# Shaping a minibinder for L-threonylcarbamoyladenylate synthase

The target is L-threonylcarbamoyladenylate synthase from a Bacteroidota bacterium, a tRNA-modification enzyme. The site spans a helix, an adjoining loop and a nearby stretch of strand.

Target sequence: MYDTWIPEDIEKAADKIKSGGLILYPTDTIWGIGCNATNADAILRVNRVKDRPPGKPLVIQVDSIPMLKEFARDVHPRVETLLEFHNKPLTVIYPVTTGLPDMLKAPDGSIGIRITHDPFCKALIGLSGCPLVSTSANQAGQPFPNTFGEVSSIIIKGVDYVCKYKQGSRDFQPPSVIATFDKSGAFKFIRE

Starting binder, a helical chain of 86 residues: GLSEEQREYLREAAEKLQEKAKGDESEDDRLFYAKMYMSAYLSVTEEPLSEEELEELAEEAYRLFIAGHDTSVTKEELLEAARILQ

Modelled complex:
Amino acid sequence: MYDTWIPEDIEKAADKIKSGGLILYPTDTIWGIGCNATNADAILRVNRVKDRPPGKPLVIQVDSIPMLKEFARDVHPRVETLLEFHNKPLTVIYPVTTGLPDMLKAPDGSIGIRITHDPFCKALIGLSGCPLVSTSANQAGQPFPNTFGEVSSIIIKGVDYVCKYKQGSRDFQPPSVIATFDKSGAFKFIRE
Amino acid sequence: GLSEEQREYLREAAEKLQEKAKGDESEDDRLFYAKMYMSAYLSVTEEPLSEEELEELAEEAYRLFIAGHDTSVTKEELLEAARILQ
């Protein structure tokens, strides 16, 4: 009902993330399944819960530019300007990263990374101390859930903690815009 | 429309972006900063803009960042970018 989370919700979710578990949590766009993005076993489990074919890349969330720079090399100054002035959901494609499992990567080695502006997600990532996998809370081939009530029981039973925050909410932003950049540093925006 | 607080924010955003654009002398930099202004505008709106409103936004960004400069950037490019950013 309310737009404020309780500390226990974040603490329990973060404990599961730290221990390699899976959570069901609200993002600024959709309900998602999350895990520690540096934990290959957790990612494999996400794919099994979603009945997701192998080899498909996954987007991850970080809470800040400093955290982004732990994983993405050579973040262009224009990316920092983009992040200052674009506060709607945004995923940027990074061609070279470090410290992230290959399972997250597209065939060309790139990874989509989103710096979240959502206060709940920022608090969760901050307490967890790791980047989070961010993938829709539906099995492969099923519609994206727009509300908590649309999340199937298979997904709910497949995770280790279900966040209580925003279970009654319908106030989600549109899907993220994707930004890519070429070798010269020129940006392109692509709507997902 | 926009509240007085939102208009003030956007005025300040335009000024900051124009200062950054002066430091970057590439034609591509002007297009980038025009897009950033439109992103800032779209970030403060609560409802999607109509096509007419997107055209007005693209025209404003053109006046702020493109008009009067030796560049091939067009209003149609900015309008398409505004559609994508929304």
């Amino acid at each position: 009902m309310y737009d404020t989370w309780i500390p226990e919700d974040i603490e329990k979710a973060a404990d599961k993330i730290k221990s390699g578990g899976l959570i069901l949590y609200p993002t600024d766009t959709i309900w998602g399944i999350g895990c520690n993005a540096t934990n290959a076993d957790a990612i494999l489990r996400v794919n099994r819960v979603k009945d997701r074919p192998p080899g498909k890349p996954l987007v991850i969330q970080v809470d800040s530019i400093p955290m982004l720079k732990e994983f993405a090399r050579d973040v262009h100054p224009r990316v920092e300007t983009l992040l200052e002035f674009h506060n709607k959901p945004l995923t940027v494609i990074y061609p070279v990263t470090t410290g992230l499992p290959d399972m997250l990567k597209a065939p060309d080695g790139s990874i989509g990374i989103r710096i979240t502006h959502d206060p709940f997600c920022k608090a969760l990532i901050g307490l967890s101390g790791c980047p989070l996998v961010s993938t829709s809370a539906n099995q492969a081939g099923q519609p994206f859930p727009n509300t908590f009530g649309e999340v199937s029981s298979i997904i709910i039973k497949g995770v280790d903690y279900v966040c209580k925050y925003k279970q009654g909410s319908r106030d989600f932003q549109p899907p993220s815009v994707i930004a890519t950049f070429d070798k010269s540093g020129a940006f392109k925006f692509i709507r997902e | 429309g926009l509240s007085e607080e939102q208009r003030e924010y956007l005025r300040e955003a335009a000024e900051k972006l124009q200062e950054k654009a002066k430091g970057d002398e590439s034609e591509d930099d002007r297009l980038f900063y025009a897009k950033m202004y439109m992103s800032a505008y779209l970030s403060v709106t609560e409802e999607p803009l109509s096509e007419e409103e997107l055209e007005e936004l693209a025209e404003e960004a053109y006046r702020l960042f493109i008009a009067g400069h030796d560049t091939s950037v067009t209003k149609e490019e900015l309008l398409e970018a505004a559609r994508i950013l929304q």

All structures and binding outcomes here are computed, not measured. Every swap is in the binder, and each variant is compared with the template, the best design so far.

## Threonine 45 to valine

Problem: Good or bad for predicted binding: threonine 45 to valine?

Solution: Neither, and the template stays. Thr45, in a binder loop, only grazes target Lys88, and valine makes no lasting contact. There seems to be little to lose here.

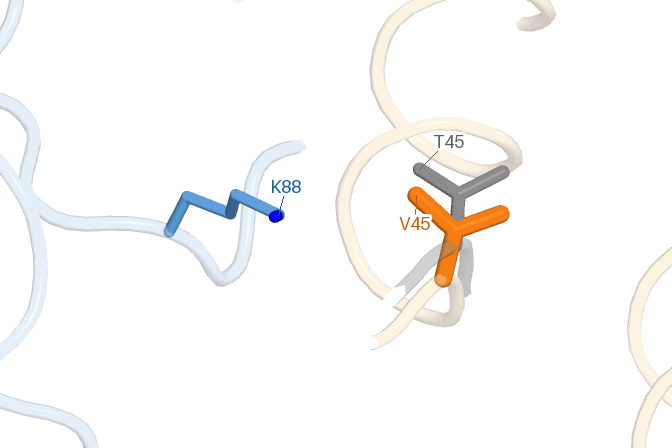
Threonine 45 to valine near target Lys88, with the old side chain gray, the new one orange and target residues blue. Throughout, dashed lines are the polar contacts of just the one model drawn; a bond that most other predictions lack is treated as absent in the text.

## Phenylalanine 32 to histidine

Problem: Is predicted binding preserved, improved or reduced with histidine 32?

Solution: Reduced, so the swap is dropped. In binder helix 2, Phe32 rests against target Arg78, Thr81 and Phe187. The variant has no reliable pose, probably because a smaller, polar ring suits this largely nonpolar patch less well.

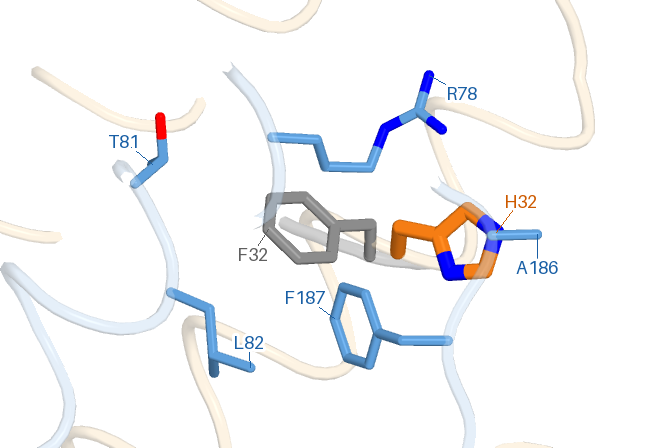
Phenylalanine 32 to histidine among target Arg78, Thr81, Leu82 and Phe187.

## Leucine 17 to phenylalanine, leucine 85 to proline

Problem: For modelled binding, is this variant an upgrade or a downgrade?

Solution: A large downgrade, and it is discarded. Binder Leu17 (helix 1) meets target Phe85, while binder Leu85 (helix 4) meets target Phe189. The variant's placement is uncertain. Phenylalanine may crowd its neighbors, or proline may distort the helix end.

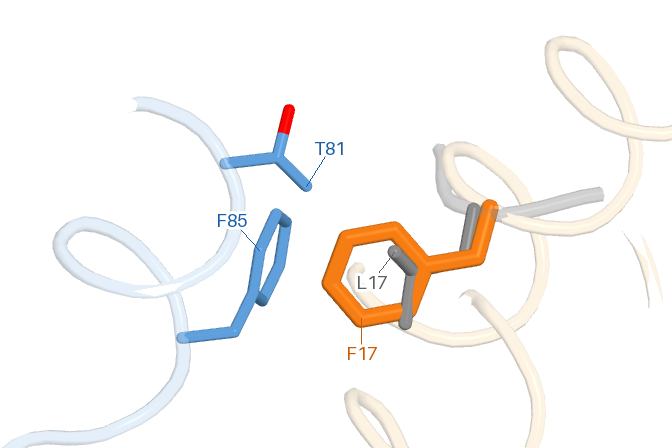
Leucine 17 to phenylalanine, overlaid on the template's pose, with target Thr81 and Phe85.

## Serine 43 to threonine, isoleucine 84 to threonine

Problem: Determine whether this variant retains, exceeds or falls short of the template's predicted binding.

Solution: It falls short and is set aside. Binder Ser43 (helix 2) hydrogen-bonds to the backbone of target Asn87. Binder Ile84 (helix 4) lies against target Phe189 and Ile190 and hydrogen-bonds through its backbone to target Arg191. No dependable pose emerges. Branching at 43 or lost hydrophobic surface at 84 could be responsible.

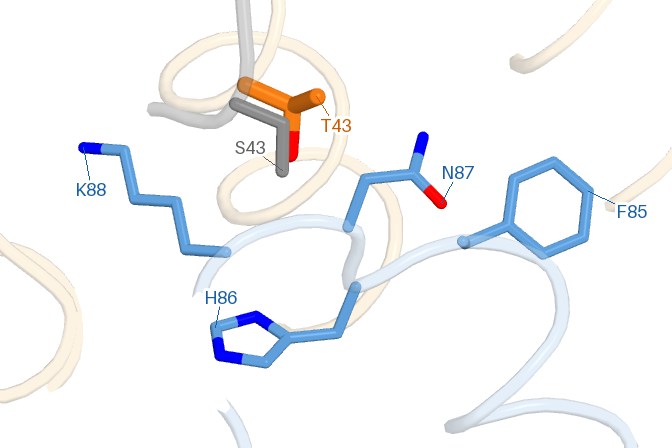
Serine 43 to threonine beside target His86, Asn87 and Lys88.

## Isoleucine 84 to leucine

Problem: True or false: isoleucine 84 to leucine strengthens predicted binding.

Solution: False; it is essentially unchanged, and the template stays. Leucine gives up isoleucine's contacts and merely brushes target Arg191. Binder Lys35, Ser39 and Ala40 also lose contacts with target Phe189, His86 and Phe85, respectively. These losses leave the even outcome unexplained.

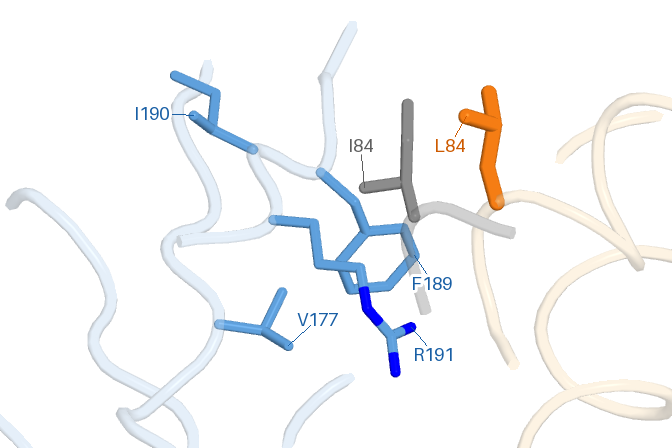
Isoleucine 84 to leucine near target Phe189, Ile190 and Arg191.

## Phenylalanine 32 to alanine, leucine 85 to arginine

Problem: Are these swaps good or bad for predicted binding?

Solution: Very bad, and neither is kept. The variant cannot be placed with confidence. Alanine removes the ring that meets target Phe187, and arginine brings charge to leucine's spot beside target Phe189. Both plausibly erode hydrophobic packing.

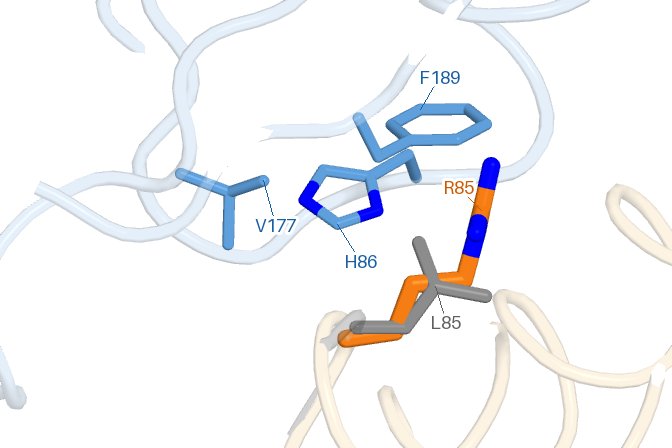
Leucine 85 to arginine, overlaid on the template's pose, with target His86, Val177 and Phe189.

## Methionine 36 to lysine, serine 43 to threonine

Problem: Do these swaps preserve, improve or reduce modelled binding?

Solution: They reduce it sharply and are dropped. Met36, in binder helix 2, nestles against target Thr81, Leu82 and Phe189. The variant finds no convincing pose. Burying lysine's charge there is probably costly, though threonine may also disturb the bond to target Asn87.

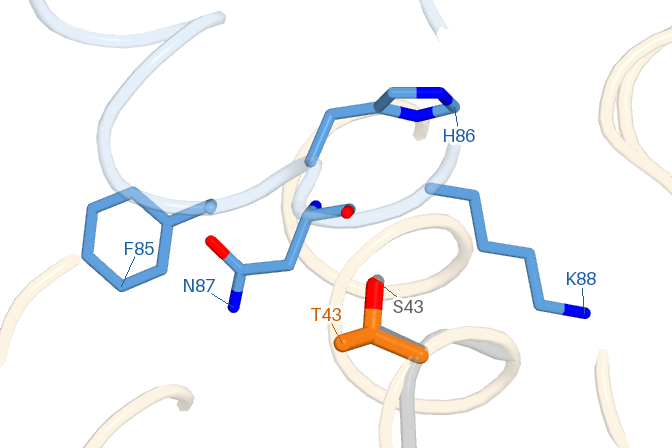
Serine 43 to threonine, overlaid on the template's pose, with target His86, Asn87 and Lys88.

## Methionine 36 to leucine, leucine 85 to arginine

Problem: Is this variant a predicted upgrade or downgrade for binding?

Solution: A steep downgrade, without a trustworthy pose, so the template stands. Both original residues touch target Phe189. Leucine is hydrophobic but may fit less well than flexible methionine. Arginine 85, shared with an earlier poor variant, could equally be the cause.

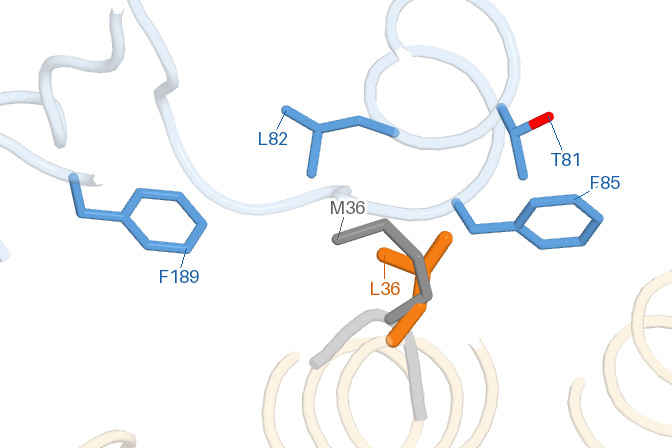
Methionine 36 to leucine among target Thr81, Leu82, Phe85 and Phe189.

## Lysine 35 to proline, isoleucine 84 to methionine

Problem: Determine whether this variant retains, exceeds or falls short of the template's computed binding.

Solution: It falls far short and is discarded. Binder Lys35 and Ile84 both lean on target Phe189, and the variant's position is unresolved. Proline probably disrupts helix 2, but methionine's effect cannot be separated out.

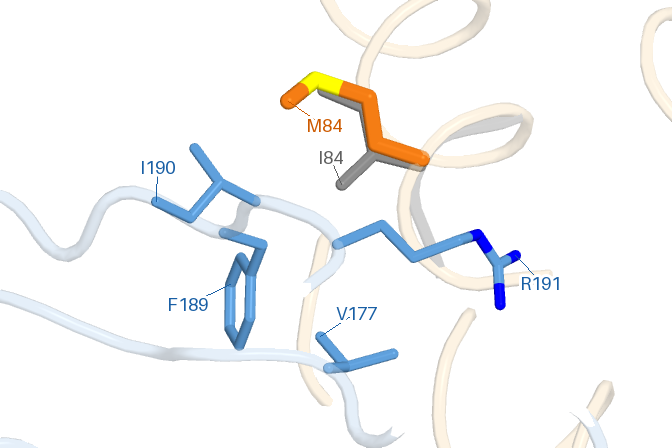
Isoleucine 84 to methionine near target Phe189, Ile190 and Arg191.

## Lysine 20 to arginine, serine 43 to asparagine

Problem: True or false: these swaps strengthen predicted binding.

Solution: True, and this variant becomes the template. In binder helix 1, Lys20 simply rests on target Thr81, whereas arginine hydrogen-bonds to it and forms a salt bridge with target Glu84. Binder Asn43 hydrogen-bonds to the backbone of target Phe85 and sits against target Asn87, serine's former partner.

Meanwhile, binder Lys35 leaves target Phe189, and binder Ala40 and Leu42 lose backbone hydrogen bonds to target Phe85 and Lys88. The new polar contacts apparently outweigh this, though neither swap can be credited alone.

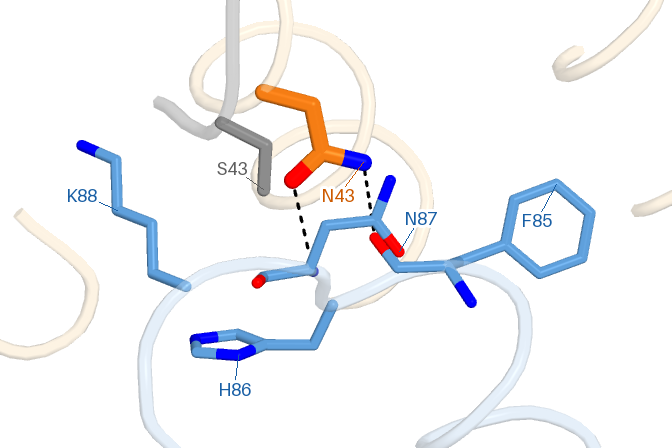
Serine 43 to asparagine beside target Phe85, His86, Asn87 and Lys88.

## Methionine 36 to phenylalanine, glutamine 86 to glutamate

Problem: Good or bad for modelled binding: phenylalanine 36 with glutamate 86?

Solution: Very bad, so both are dropped. In this template, binder Met36 contacts target Thr81, Leu82, Phe85 and Phe187, while the binder's terminal Gln86 only skims target Lys88. The variant lacks a credible pose. A rigid ring may not fit methionine's space, although the added charge could also matter.

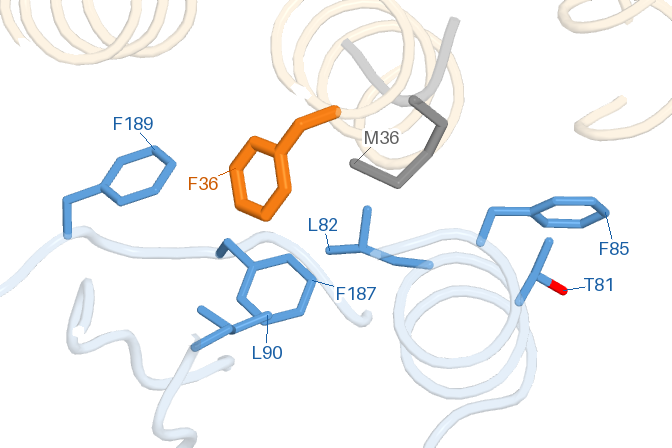
Methionine 36 to phenylalanine among target Thr81, Leu82, Phe85, Phe187 and Phe189.

## Lysine 35 to glutamine

Problem: Is predicted binding preserved, improved or reduced with glutamine 35?

Solution: Improved, and the swap joins the template. Binder Lys35 lies against target Phe187, whereas glutamine settles on target Phe189. Binder Ser39 gains a hydrogen bond to target His86, and binder Ala40 recovers its backbone bond with target Phe85. A shorter, neutral side chain may let helix 2 seat better.

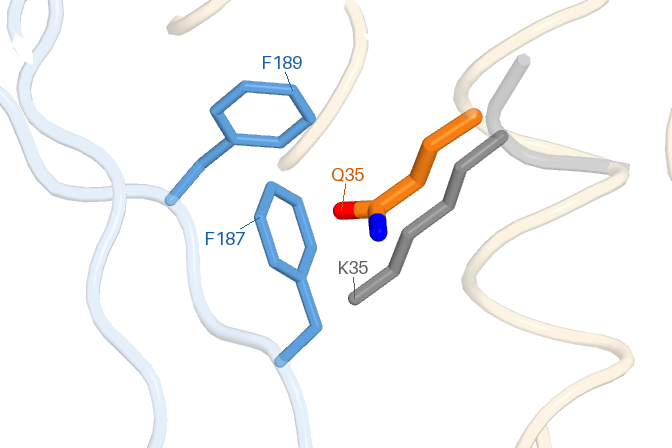
Lysine 35 to glutamine beside target Phe187 and Phe189.

## Methionine 36 to tyrosine, leucine 42 to methionine

Problem: For predicted binding, is this variant an upgrade or a downgrade?

Solution: A major downgrade, and it is not kept. Binder Met36 now touches target Thr81, Leu82, Phe85 and Phe189, while Leu42, also in helix 2, hardly reaches target Lys88. The resulting pose is doubtful. Tyrosine's bulk and hydroxyl make it the likelier cause, though it is not tested alone.

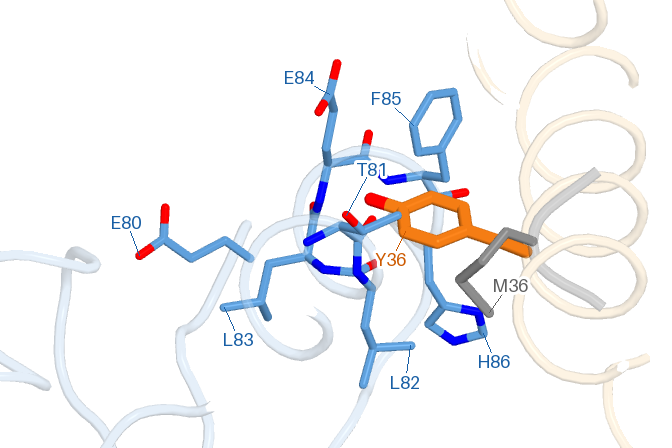
Methionine 36 to tyrosine, overlaid on the template's pose, with target Thr81, Leu82 and Phe85.

## Leucine 17 to arginine, leucine 85 to valine

Problem: Determine whether this variant retains, exceeds or falls short of the template's predicted binding.

Solution: It falls far short and is rejected. No clear pose replaces the leucines' contacts with target Phe85 and Phe189. Arginine adds bulk and charge, and valine has less reach, so either may spoil the fit against these rings.

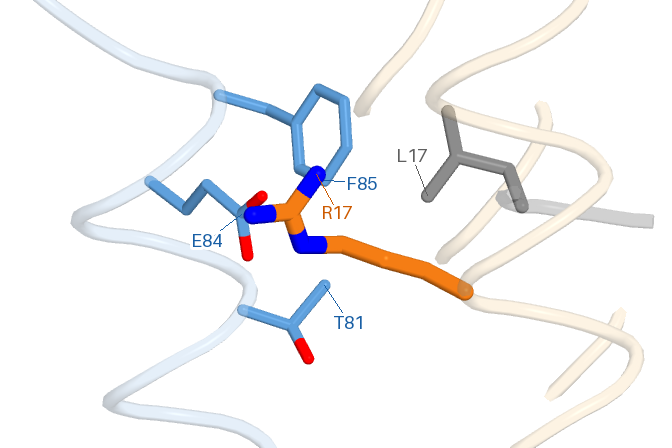
Leucine 17 to arginine, overlaid on the template's pose, with target Thr81, Glu84 and Phe85.

## Aspartate 28 to alanine, aspartate 29 to serine

Problem: True or false: these swaps strengthen computed binding.

Solution: True, and both are carried forward. In binder helix 2, Asp28 has no stable partner, whereas alanine tucks against target Ala186. Binder Asp29 forms a salt bridge with target Arg78, which serine only grazes, and binder Met36 loses target Phe189. The new nonpolar contact may compensate, as may binder Asp24, which pairs with target Arg78 in the resulting design. The swaps' separate shares are unknown.

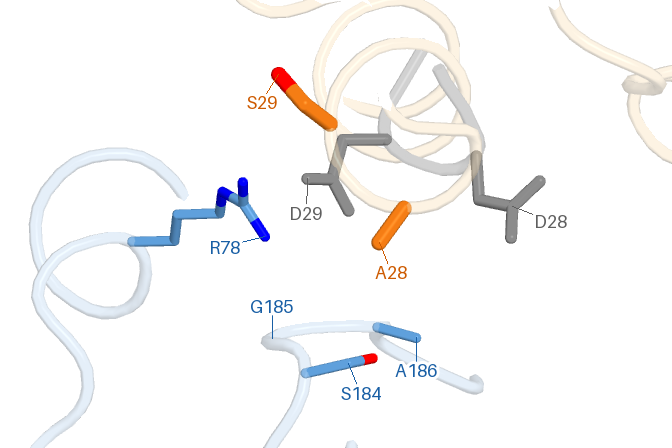
Aspartate 28 to alanine and aspartate 29 to serine near target Arg78 and Ala186.

## The overall best design

Final sequence: GLSEEQREYLREAAEKLQERAKGDESEASRLFYAQMYMSAYLNVTEEPLSEEELEELAEEAYRLFIAGHDTSVTKEELLEAARILQ

This binder carries Arg20, Ala28, Ser29, Gln35 and Asn43. It is predicted to bind far better than the starting design, with a confidently modelled interface.

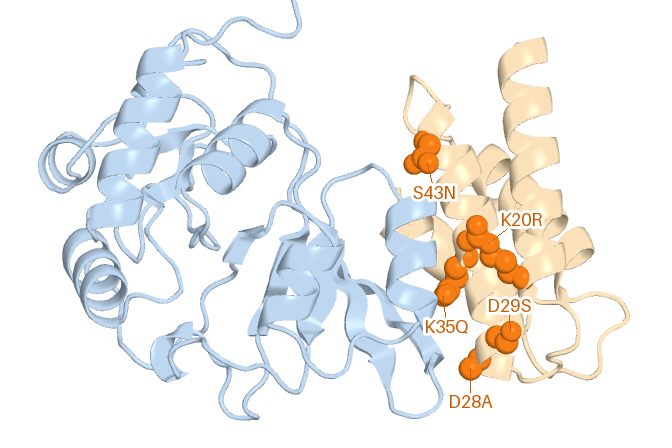
The final complex, with the target pale blue, the binder pale orange and the changed side chains as orange spheres.

## What this target wants

The predictions favor a hydrophobic center: binder Phe32 and Met36 over target Thr81 and Leu82, binder Leu17 against target Phe85, and binder Ile84 and Leu85 against target Phe189. Leucine is tolerated at binder position 84.

Around this center, they favor arginine at binder position 20 for target Thr81 and Glu84, with asparagine at 43 for the target backbone. Neutral glutamine at 35 suits target Phe189, and small, uncharged residues at 28 and 29 work together near target Ala186. The final model also keeps binder Lys16 paired with target Glu84, and binder Ser39 with target His86.

The predictions argue against histidine at binder position 32. Less certainly, since these swaps come only in pairs, they discourage replacing binder Leu17, Met36 or Leu85, burying charge, or putting proline in the contacting helices.